# Substitutions in a minibinder against a TIGR01244 family phosphatase

The target, a TIGR01244 family phosphatase from Sphingomonadales: MTTPTPLDDKVFVAGQIAPEEMRALAEQGFRSVIGNRPDGEEPGQPTWAELSAAAREAGLEAKLIPIASAEDMEARKAEFAKATAEMPGPILAFCRTGTRSARLYEAAQE

The starting design, a 91-residue minibinder: NDEELVDRMSDEEFMSLMRRLIEERLSSPDAKIRLNLIVNHLEANAADFSKAEWRFFEKALRIFLRTSSDPDARRIIRMLLLFAKRKRREQ

The predicted pose of the binder on its target:
């Protein structure tokens, strides 16, 4: 399991997580997850329904802010900024590799 | 002097010291959690960091330092910064 990469004291990023990893994230102290990956990008990808159910079962808040394009990123950066400000930290944001989530974080800092 | 101490320590000794300071000096559970997550990332990945990855890690630490008021947390973050700078230089 990759360890989440810190972007600051509250927001961390990672690549795709599995539903069975949510309990371990909660045990590490995470309080929230944000999915930045739309369903259906790859075969075998966990659905947001599966991920969010597992997150809630582990006691984590869960929010989907899907990014499929640069246009999505620009359109949703304010929503991401609001979510990271309002959701309890530490927050894990994830996509396929973590790169989209990190770029979204940087766009949201503008 | 923390700079001399961090400069002399092996990576293993440094990580052990960070874990010990986090547990023993900080009273805030939130601060302990956040700093332990940062040390977890460092322990898992530092052997493979490039110069760019060290700069990125340092940036995250500077943000954390700006938002921290607890002197013990600030000391730990500064020691992590010193360690990161040493490791980047060794790349």
């Amino acid at each position: 399991m990759t360890t989440p990469t810190p972007l600051d004291d509250k927001v961390f990023v990672a690549g795709q997580i599995a539903p069975e990893e949510m309990r371990a994230l909660a045990e590490q102290g995470f309080r929230s997850v944000i999915g930045n990956r739309p369903d259906g990008e790859e075969p075998g990808q966990p659905t947001w329904a599966e991920l969010s159910a597992a997150a809630r079962e582990a006691g984590l808040e869960a929010k989907l802010i899907p990014i499929a394009s640069a246009e999505d990123m620009e359109a949703r950066k304010a929503e991401f900024a609001k979510a990271t400000a309002e959701m309890p930290g530490p927050i894990l944001a994830f996509c396929r590799t973590g790169t989209r989530s990190a770029r979204l974080y940087e766009a949201a800092q503008e | 002097n923390d700079e001399e101490l961090v400069d002399r320590m092996s990576d293993e000794e440094f990580m052990s010291l960070m874990r010990r300071l986090i547990e023993e000096r900080l009273s805030s559970p939130d601060a302990k959690i956040r700093l332990n997550l940062i040390v977890n990332h460092l322990e898992a990945n530092a052997a493979d960091f490039s110069k760019a990855e060290w700069r990125f890690f340092e940036k995250a630490l500077r943000i954390f330092l700006r938002t921290s008021s607890d002197p013990d947390a600030r000391r730990i973050i500064r020691m992590l910064l010193l360690f990161a700078k040493r490791k980047r230089r060794e790349q």

The site centred on a target loop running from Thr3 to Lys10, which offered nonpolar surface at Pro6 and Leu7 and negative charge at Asp8 and Asp9. Beside it, the target's Phe12, Phe30 and Pro90 formed a hydrophobic patch. The binder met this surface with helices 3 and 4.

All structures and binding outcomes described here were computed rather than measured. Each candidate was made from, and compared with, the parent sequence, meaning the best design up to that point.

## Candidate 1: H41W and A60W

Tryptophan replaced two binder residues. His41, on helix 3, had hydrogen-bonded to the backbone of target Pro4 and rested against Pro4, Thr5 and Pro6. Ala60, on helix 4, had touched target Pro6 and Leu7.

For this variant, predicted affinity fell sharply, and the parent sequence was kept. No reliable bound arrangement emerged. Bulky rings may have crowded the loop, although the effects of the two substitutions could not be separated.

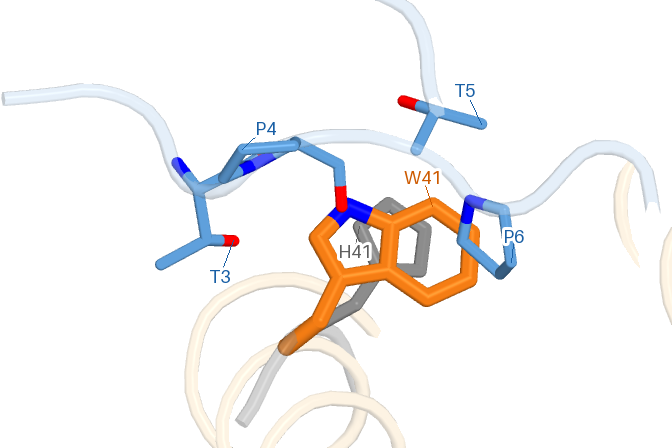
H41W laid onto the parent's pose near target Thr3 to Pro6, with the old side chain gray, the new one orange and target residues blue. Here and below, any dashes link polar atoms that lie close in one sampled model; the text counts only contacts that most of the models share.

## Candidate 2: R34Y

The binder's Arg34, on helix 3, had lain against target Asp9 and formed a salt bridge with it, a pairing of opposite charges.

R34Y appeared to impair predicted binding severely and was dropped. The complex could not be modelled with confidence. Tyrosine carries no positive charge, so losing the attraction to Asp9 was a plausible cause.

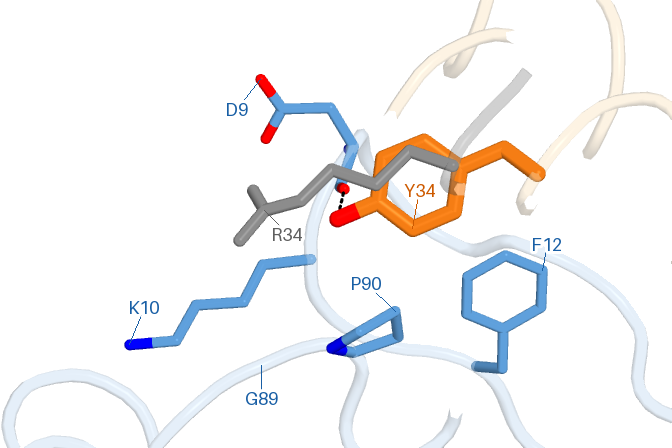
R34Y with target Asp9, Lys10, Phe12 and Pro90.

## Candidate 3: L37W

Leu37, on binder helix 3, had nestled among target Phe12, Gln28, Phe30 and Pro90.

Against the parent sequence, L37W was predicted to make a far poorer binder, so leucine stayed. The variant's placement was uncertain. Tryptophan is hydrophobic too, but its rigid double ring was probably too large for the space.

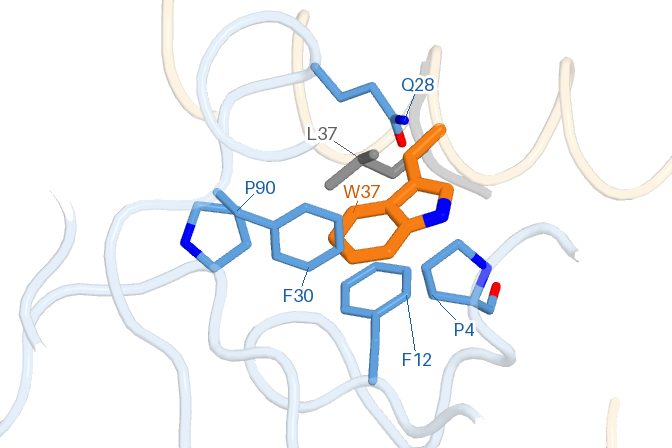
L37W overlaid on the parent's pose, with target Phe12, Gln28, Phe30 and Pro90.

## Candidate 4: I38A

The binder's Ile38, on helix 3, had pressed against target Pro6 and Phe12. Alanine cut this side chain back to a methyl group.

With I38A in place, binding was expected to increase greatly, and this candidate became the parent sequence. Ala38 made no lasting target contact, but on helix 4 the binder's Phe64 now reached target Asp8, and its Thr67 hydrogen-bonded to target Asp9. Isoleucine may have been slightly too bulky to let the helices settle. A residue can touch the target and still hinder the overall fit.

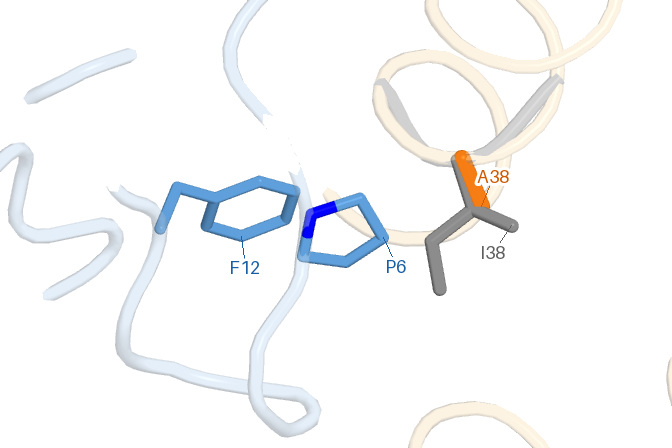
I38A with target Pro6 and Phe12.

## Candidate 5: H41W and D70N

In the new parent, binder His41 had hydrogen-bonded to the backbone of target Thr3 and Pro4 while lying along Pro4 to Pro6. Asp70, in a binder loop, had made no persistent target contact.

With H41W and D70N, the design was predicted to rank far below the parent sequence, and neither was kept. No dependable complex was obtained. Suspicion fell mainly on H41W, since tryptophan would struggle to reproduce histidine's hydrogen-bond geometry, but D70N could not be cleared.

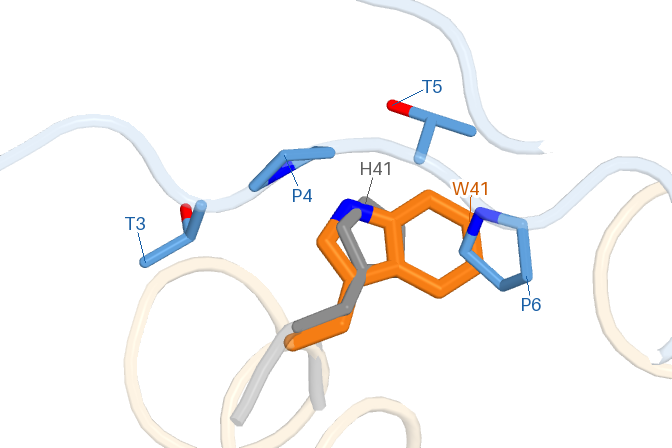
H41W superimposed on the parent's pose beside target Thr3 to Pro6.

## Candidate 6: R34Y

With Ala38 present, the binder's Arg34 had hydrogen-bonded to the backbone of target Asp9 instead of forming a salt bridge.

The short version for R34Y: much worse predicted binding, and no change of parent. The binding mode was unresolved. Arginine's value therefore seemed to extend beyond the salt bridge, perhaps to its long, flexible reach as a hydrogen-bond donor.

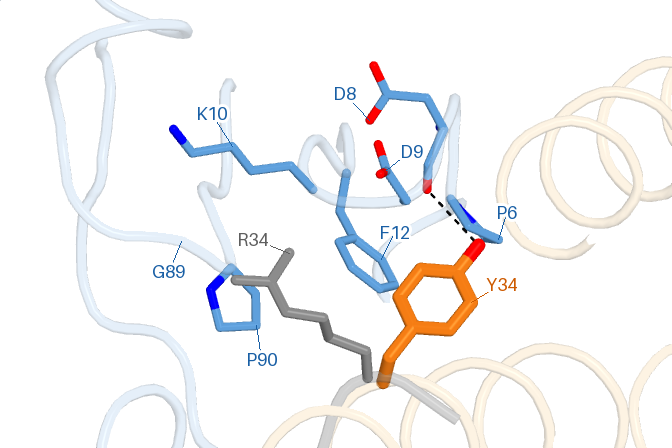
R34Y near target Asp8, Asp9, Lys10 and Phe12.

## Candidate 7: L37Q

Glutamine replaced binder Leu37, which had still sat against target Phe12, Gln28, Phe30 and Pro90.

For the L37Q variant, computed affinity dropped steeply, and it was discarded. It could not be placed reliably on the target. Glutamine is close to leucine in size, so the likely problem was burying a polar amide against a largely nonpolar patch.

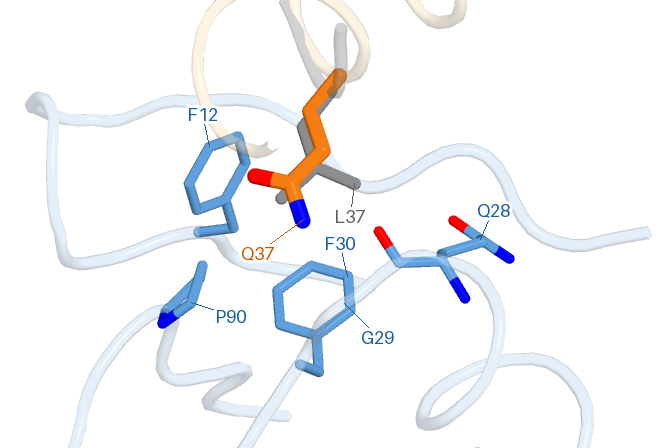
L37Q laid onto the parent's pose among target Phe12, Gln28, Phe30 and Pro90.

## Candidate 8: T67Y

Thr67, on binder helix 4, had formed a hydrogen bond with target Asp9.

T67Y appeared to weaken modelled binding greatly and was not retained. No trustworthy bound structure resulted. Both residues bear a hydroxyl, but tyrosine holds it at the far end of a stiff ring, probably in the wrong place to meet Asp9.

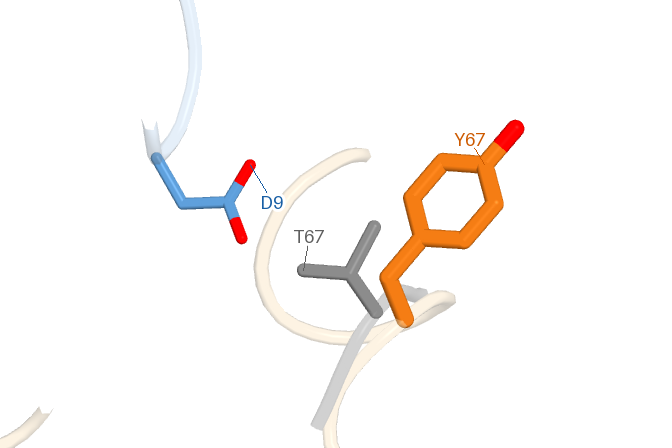
T67Y overlaid on the parent's pose beside target Asp9.

## Candidate 9: A60W

This candidate changed only binder Ala60, whose methyl group had rested on target Pro6 and Leu7.

Against the parent sequence, A60W was predicted to leave a much poorer binder, and alanine remained. The interface could not be defined with confidence. Helix 4 probably ran too close to the target loop to admit tryptophan, which suggested that A60W could have sufficed to harm candidate 1.

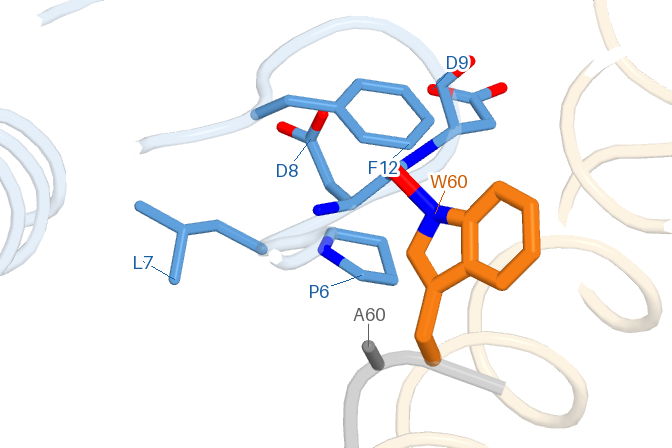
A60W with target Pro6 to Asp9 and Phe12.

## Candidate 10: T67R

Arginine replaced binder Thr67, the helix 4 hydrogen-bond partner of target Asp9.

Once T67R was introduced, binding was expected to rise far above that of the parent sequence, and the substitution was carried forward with I38A. Arg67 formed salt bridges with target Asp8 and Asp9 and also lay against Asp9. Although large, arginine can bend in ways tyrosine cannot, and its positive tip apparently suited these adjacent acidic side chains.

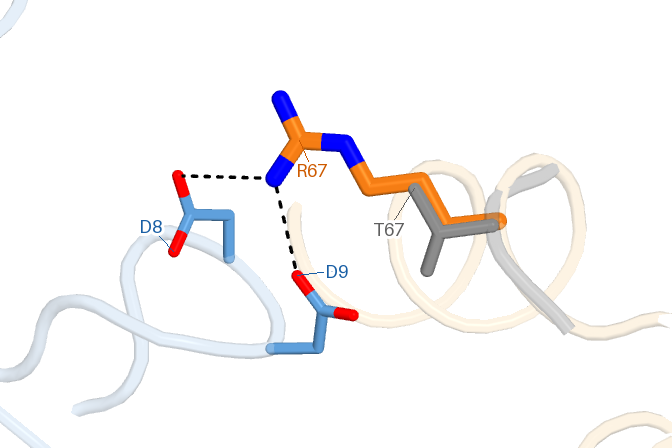
T67R with target Asp8 and Asp9.

## Candidate 11: L37Y

In this parent, binder Leu37 had contacted target Phe12, Phe30 and Pro90.

With L37Y, the design ranked far below the parent sequence in predicted binding and was set aside. Its position on the target was unclear. Tyrosine plausibly combined the drawbacks suspected for tryptophan and glutamine, bringing both a bulky ring and a polar group.

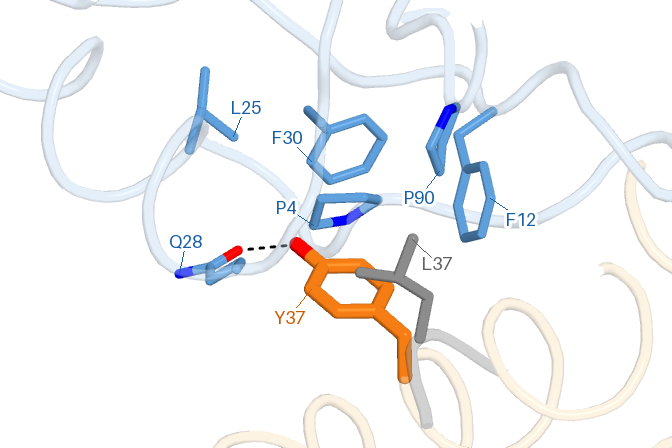
L37Y among target Phe12, Leu25, Gln28, Phe30 and Pro90.

## Candidate 12: L37F and R67Y

Binder Leu37 had covered target Phe12, Phe30 and Pro90, while binder Arg67 had paired with target Asp8 and Asp9.

In short, L37F with R67Y gave far worse predicted binding, and the parent sequence stood. No convincing complex emerged. Removing the charge at position 67 could explain the result, so phenylalanine at 37 could not be judged separately.

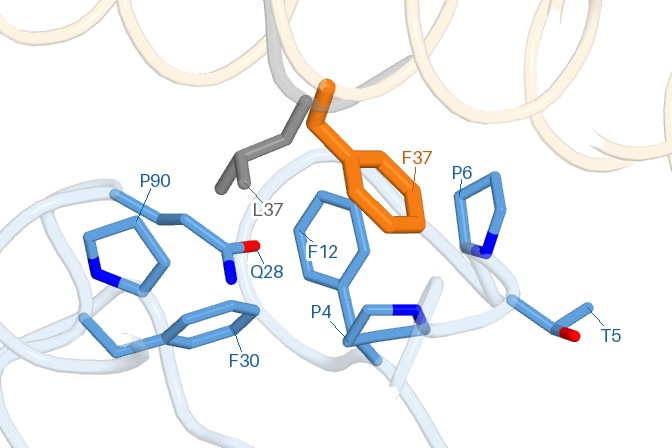
L37F superimposed on the parent's pose, with target Phe12, Gln28, Phe30 and Pro90.

## Candidate 13: I63F and F64Y

Two neighbours on binder helix 4 changed together. Ile63 had touched target Asp8, and Phe64 had touched both Asp8 and Asp9.

For this variant, predicted affinity fell a long way, and both substitutions were dropped. The bound geometry was unreliable. Added bulk may have crowded the acidic end of the target loop, but either change could have been responsible.

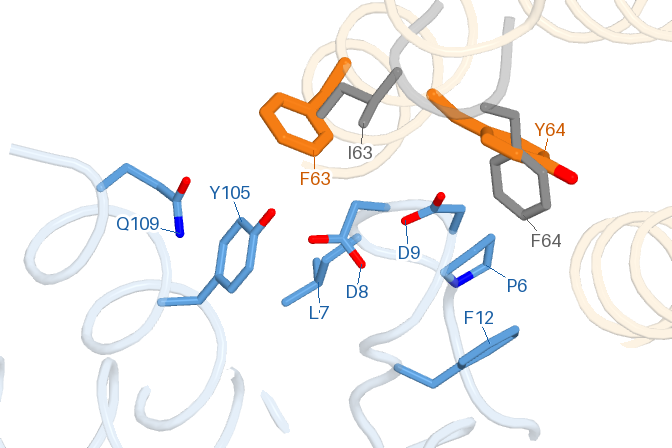
I63F and F64Y with target Pro6 to Asp9, Tyr105 and Gln109.

## Candidate 14: A44V and I63H

Ala44, on binder helix 3, had leaned on target Thr3, and binder Ile63 on target Asp8.

A44V with I63H appeared to impair predicted binding heavily, so the parent sequence was unchanged. Yet Val44 and His63 kept those same partners, and binder Arg34 gained a salt bridge with target Asp9. The contacts did not explain this loss.

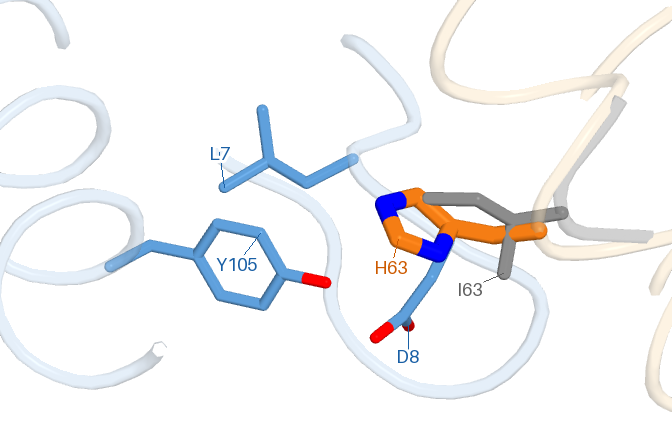
I63H with target Leu7, Asp8 and Tyr105.

## Candidate 15: A38V and F49M

The binder's Ala38 had only grazed target Phe12. Phe49, in a binder loop, had no consistent contact with the target.

Against the parent sequence, A38V with F49M was predicted to make a better binder, and both were carried forward. Val38 rested on target Pro6 and Phe12. Binder Arg34 gained a salt bridge with target Asp9, while binder Phe64 lost touch with target Asp8. Valine, one carbon smaller than isoleucine, may have filled the space without crowding it, although a contribution from F49M could not be excluded.

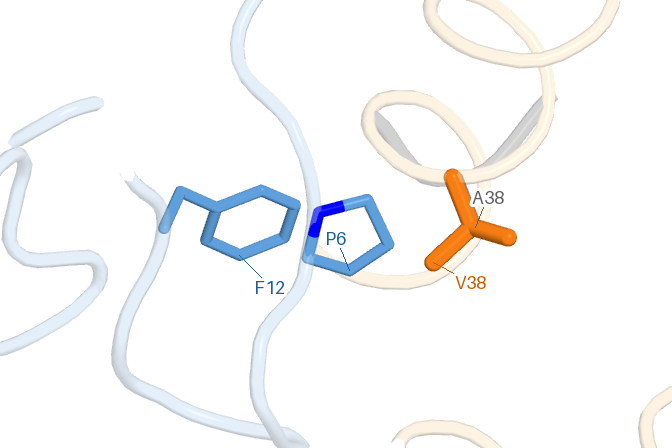
A38V with target Pro6 and Phe12.

## Candidate 16: F56Y

Phe56, on binder helix 4, had lain against target Thr5 and Leu7. Tyrosine added a hydroxyl to its ring.

With F56Y in place, binding was expected to stay about level with the parent sequence, which was retained. Tyr56 still touched target Leu7 and hydrogen-bonded to Glu106, but no longer met Thr5. Gain and loss may have cancelled, and a hydrogen bond often adds little when its partners must first give up water.

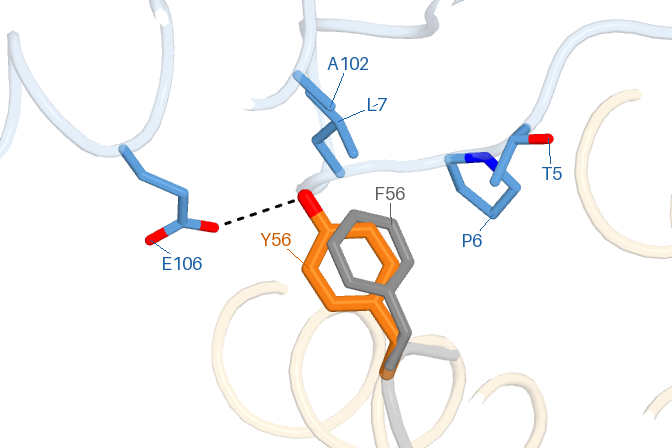
F56Y with target Thr5, Leu7, Ala102 and Glu106.

## Candidate 17: N45S

Asn45, on binder helix 3, had hydrogen-bonded to target Thr3 in the starting design but only brushed it in the current parent.

With N45S, the design was predicted to rank alongside the parent sequence, and asparagine was kept. Ser45 had no stable target contact, and binder His41 lost its hydrogen bond to the backbone of target Pro4. Neither interaction seemed decisive in this setting.

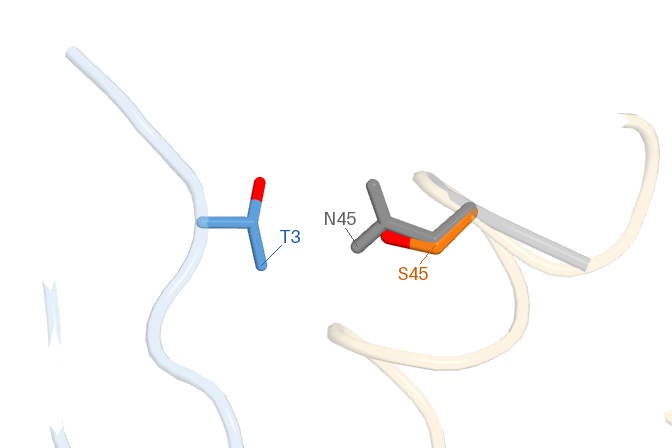
N45S with target Thr3.

## Candidate 18: D30E and H41E

Glutamate replaced two residues of binder helix 3. Asp30 had made no sustained target contact, whereas His41 had hydrogen-bonded to the backbone of target Pro4 and touched Thr5 and Pro6.

The short version for D30E with H41E: far worse predicted binding, with neither retained. The binder could not be positioned confidently. H41E was the likelier cause, since it put a negative charge beside a backbone carbonyl and removed the ring that lay on the loop, but it was not tested alone.

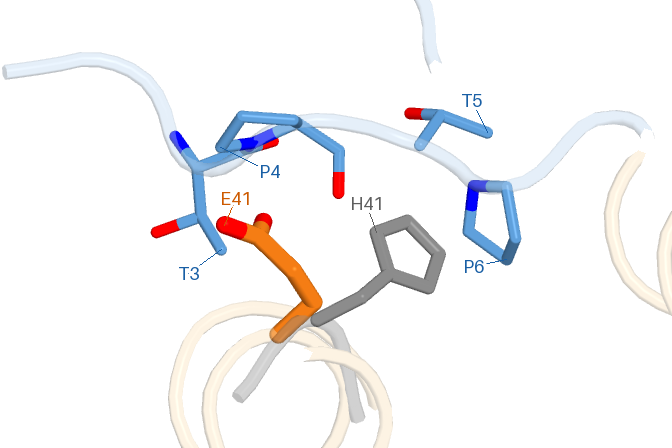
H41E laid onto the parent's pose beside target Thr3 to Pro6.

## The resulting design and what the target wants

Candidate 15 was the best overall. It differed from the starting design by I38V, F49M and T67R, and was predicted to bind far better, with a confidently modelled interface.

Its sequence: NDEELVDRMSDEEFMSLMRRLIEERLSSPDAKIRLNLVVNHLEANAADMSKAEWRFFEKALRIFLRRSSDPDARRIIRMLLLFAKRKRREQ

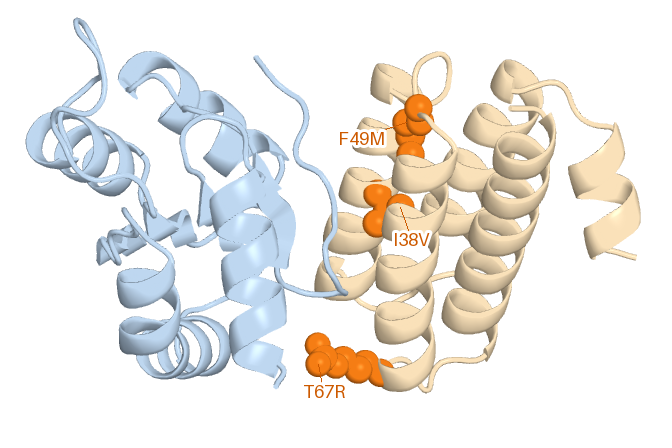
The whole final complex, with the target pale blue, the binder pale orange and side chains that differ from the start shown as orange spheres.

The predictions favored flexible positive side chains facing target Asp8 and Asp9, supplied by arginine at binder positions 34 and 67. On the nonpolar surface they favored modest aliphatic residues: leucine at binder position 37 against target Phe12, Phe30 and Pro90, and valine or alanine over isoleucine at 38. Along the target loop, they favored keeping binder Ala60 small and probably keeping His41, although that residue was only ever changed alongside another.

Binder position 56 accepted phenylalanine or tyrosine, and 45 accepted asparagine or serine. The binder's Ala44, Ile63 and Phe64 seemed best left alone, on the evidence of paired substitutions. Its Ile33, against target Gly29 and Pro90, and its Lys59, salt-bridged to target Glu106, completed the interface but were never varied.

The clearest choices to avoid in the binder, according to the predictions, were tyrosine at 34 or 67, tryptophan at 60, and a bulky or polar side chain at 37.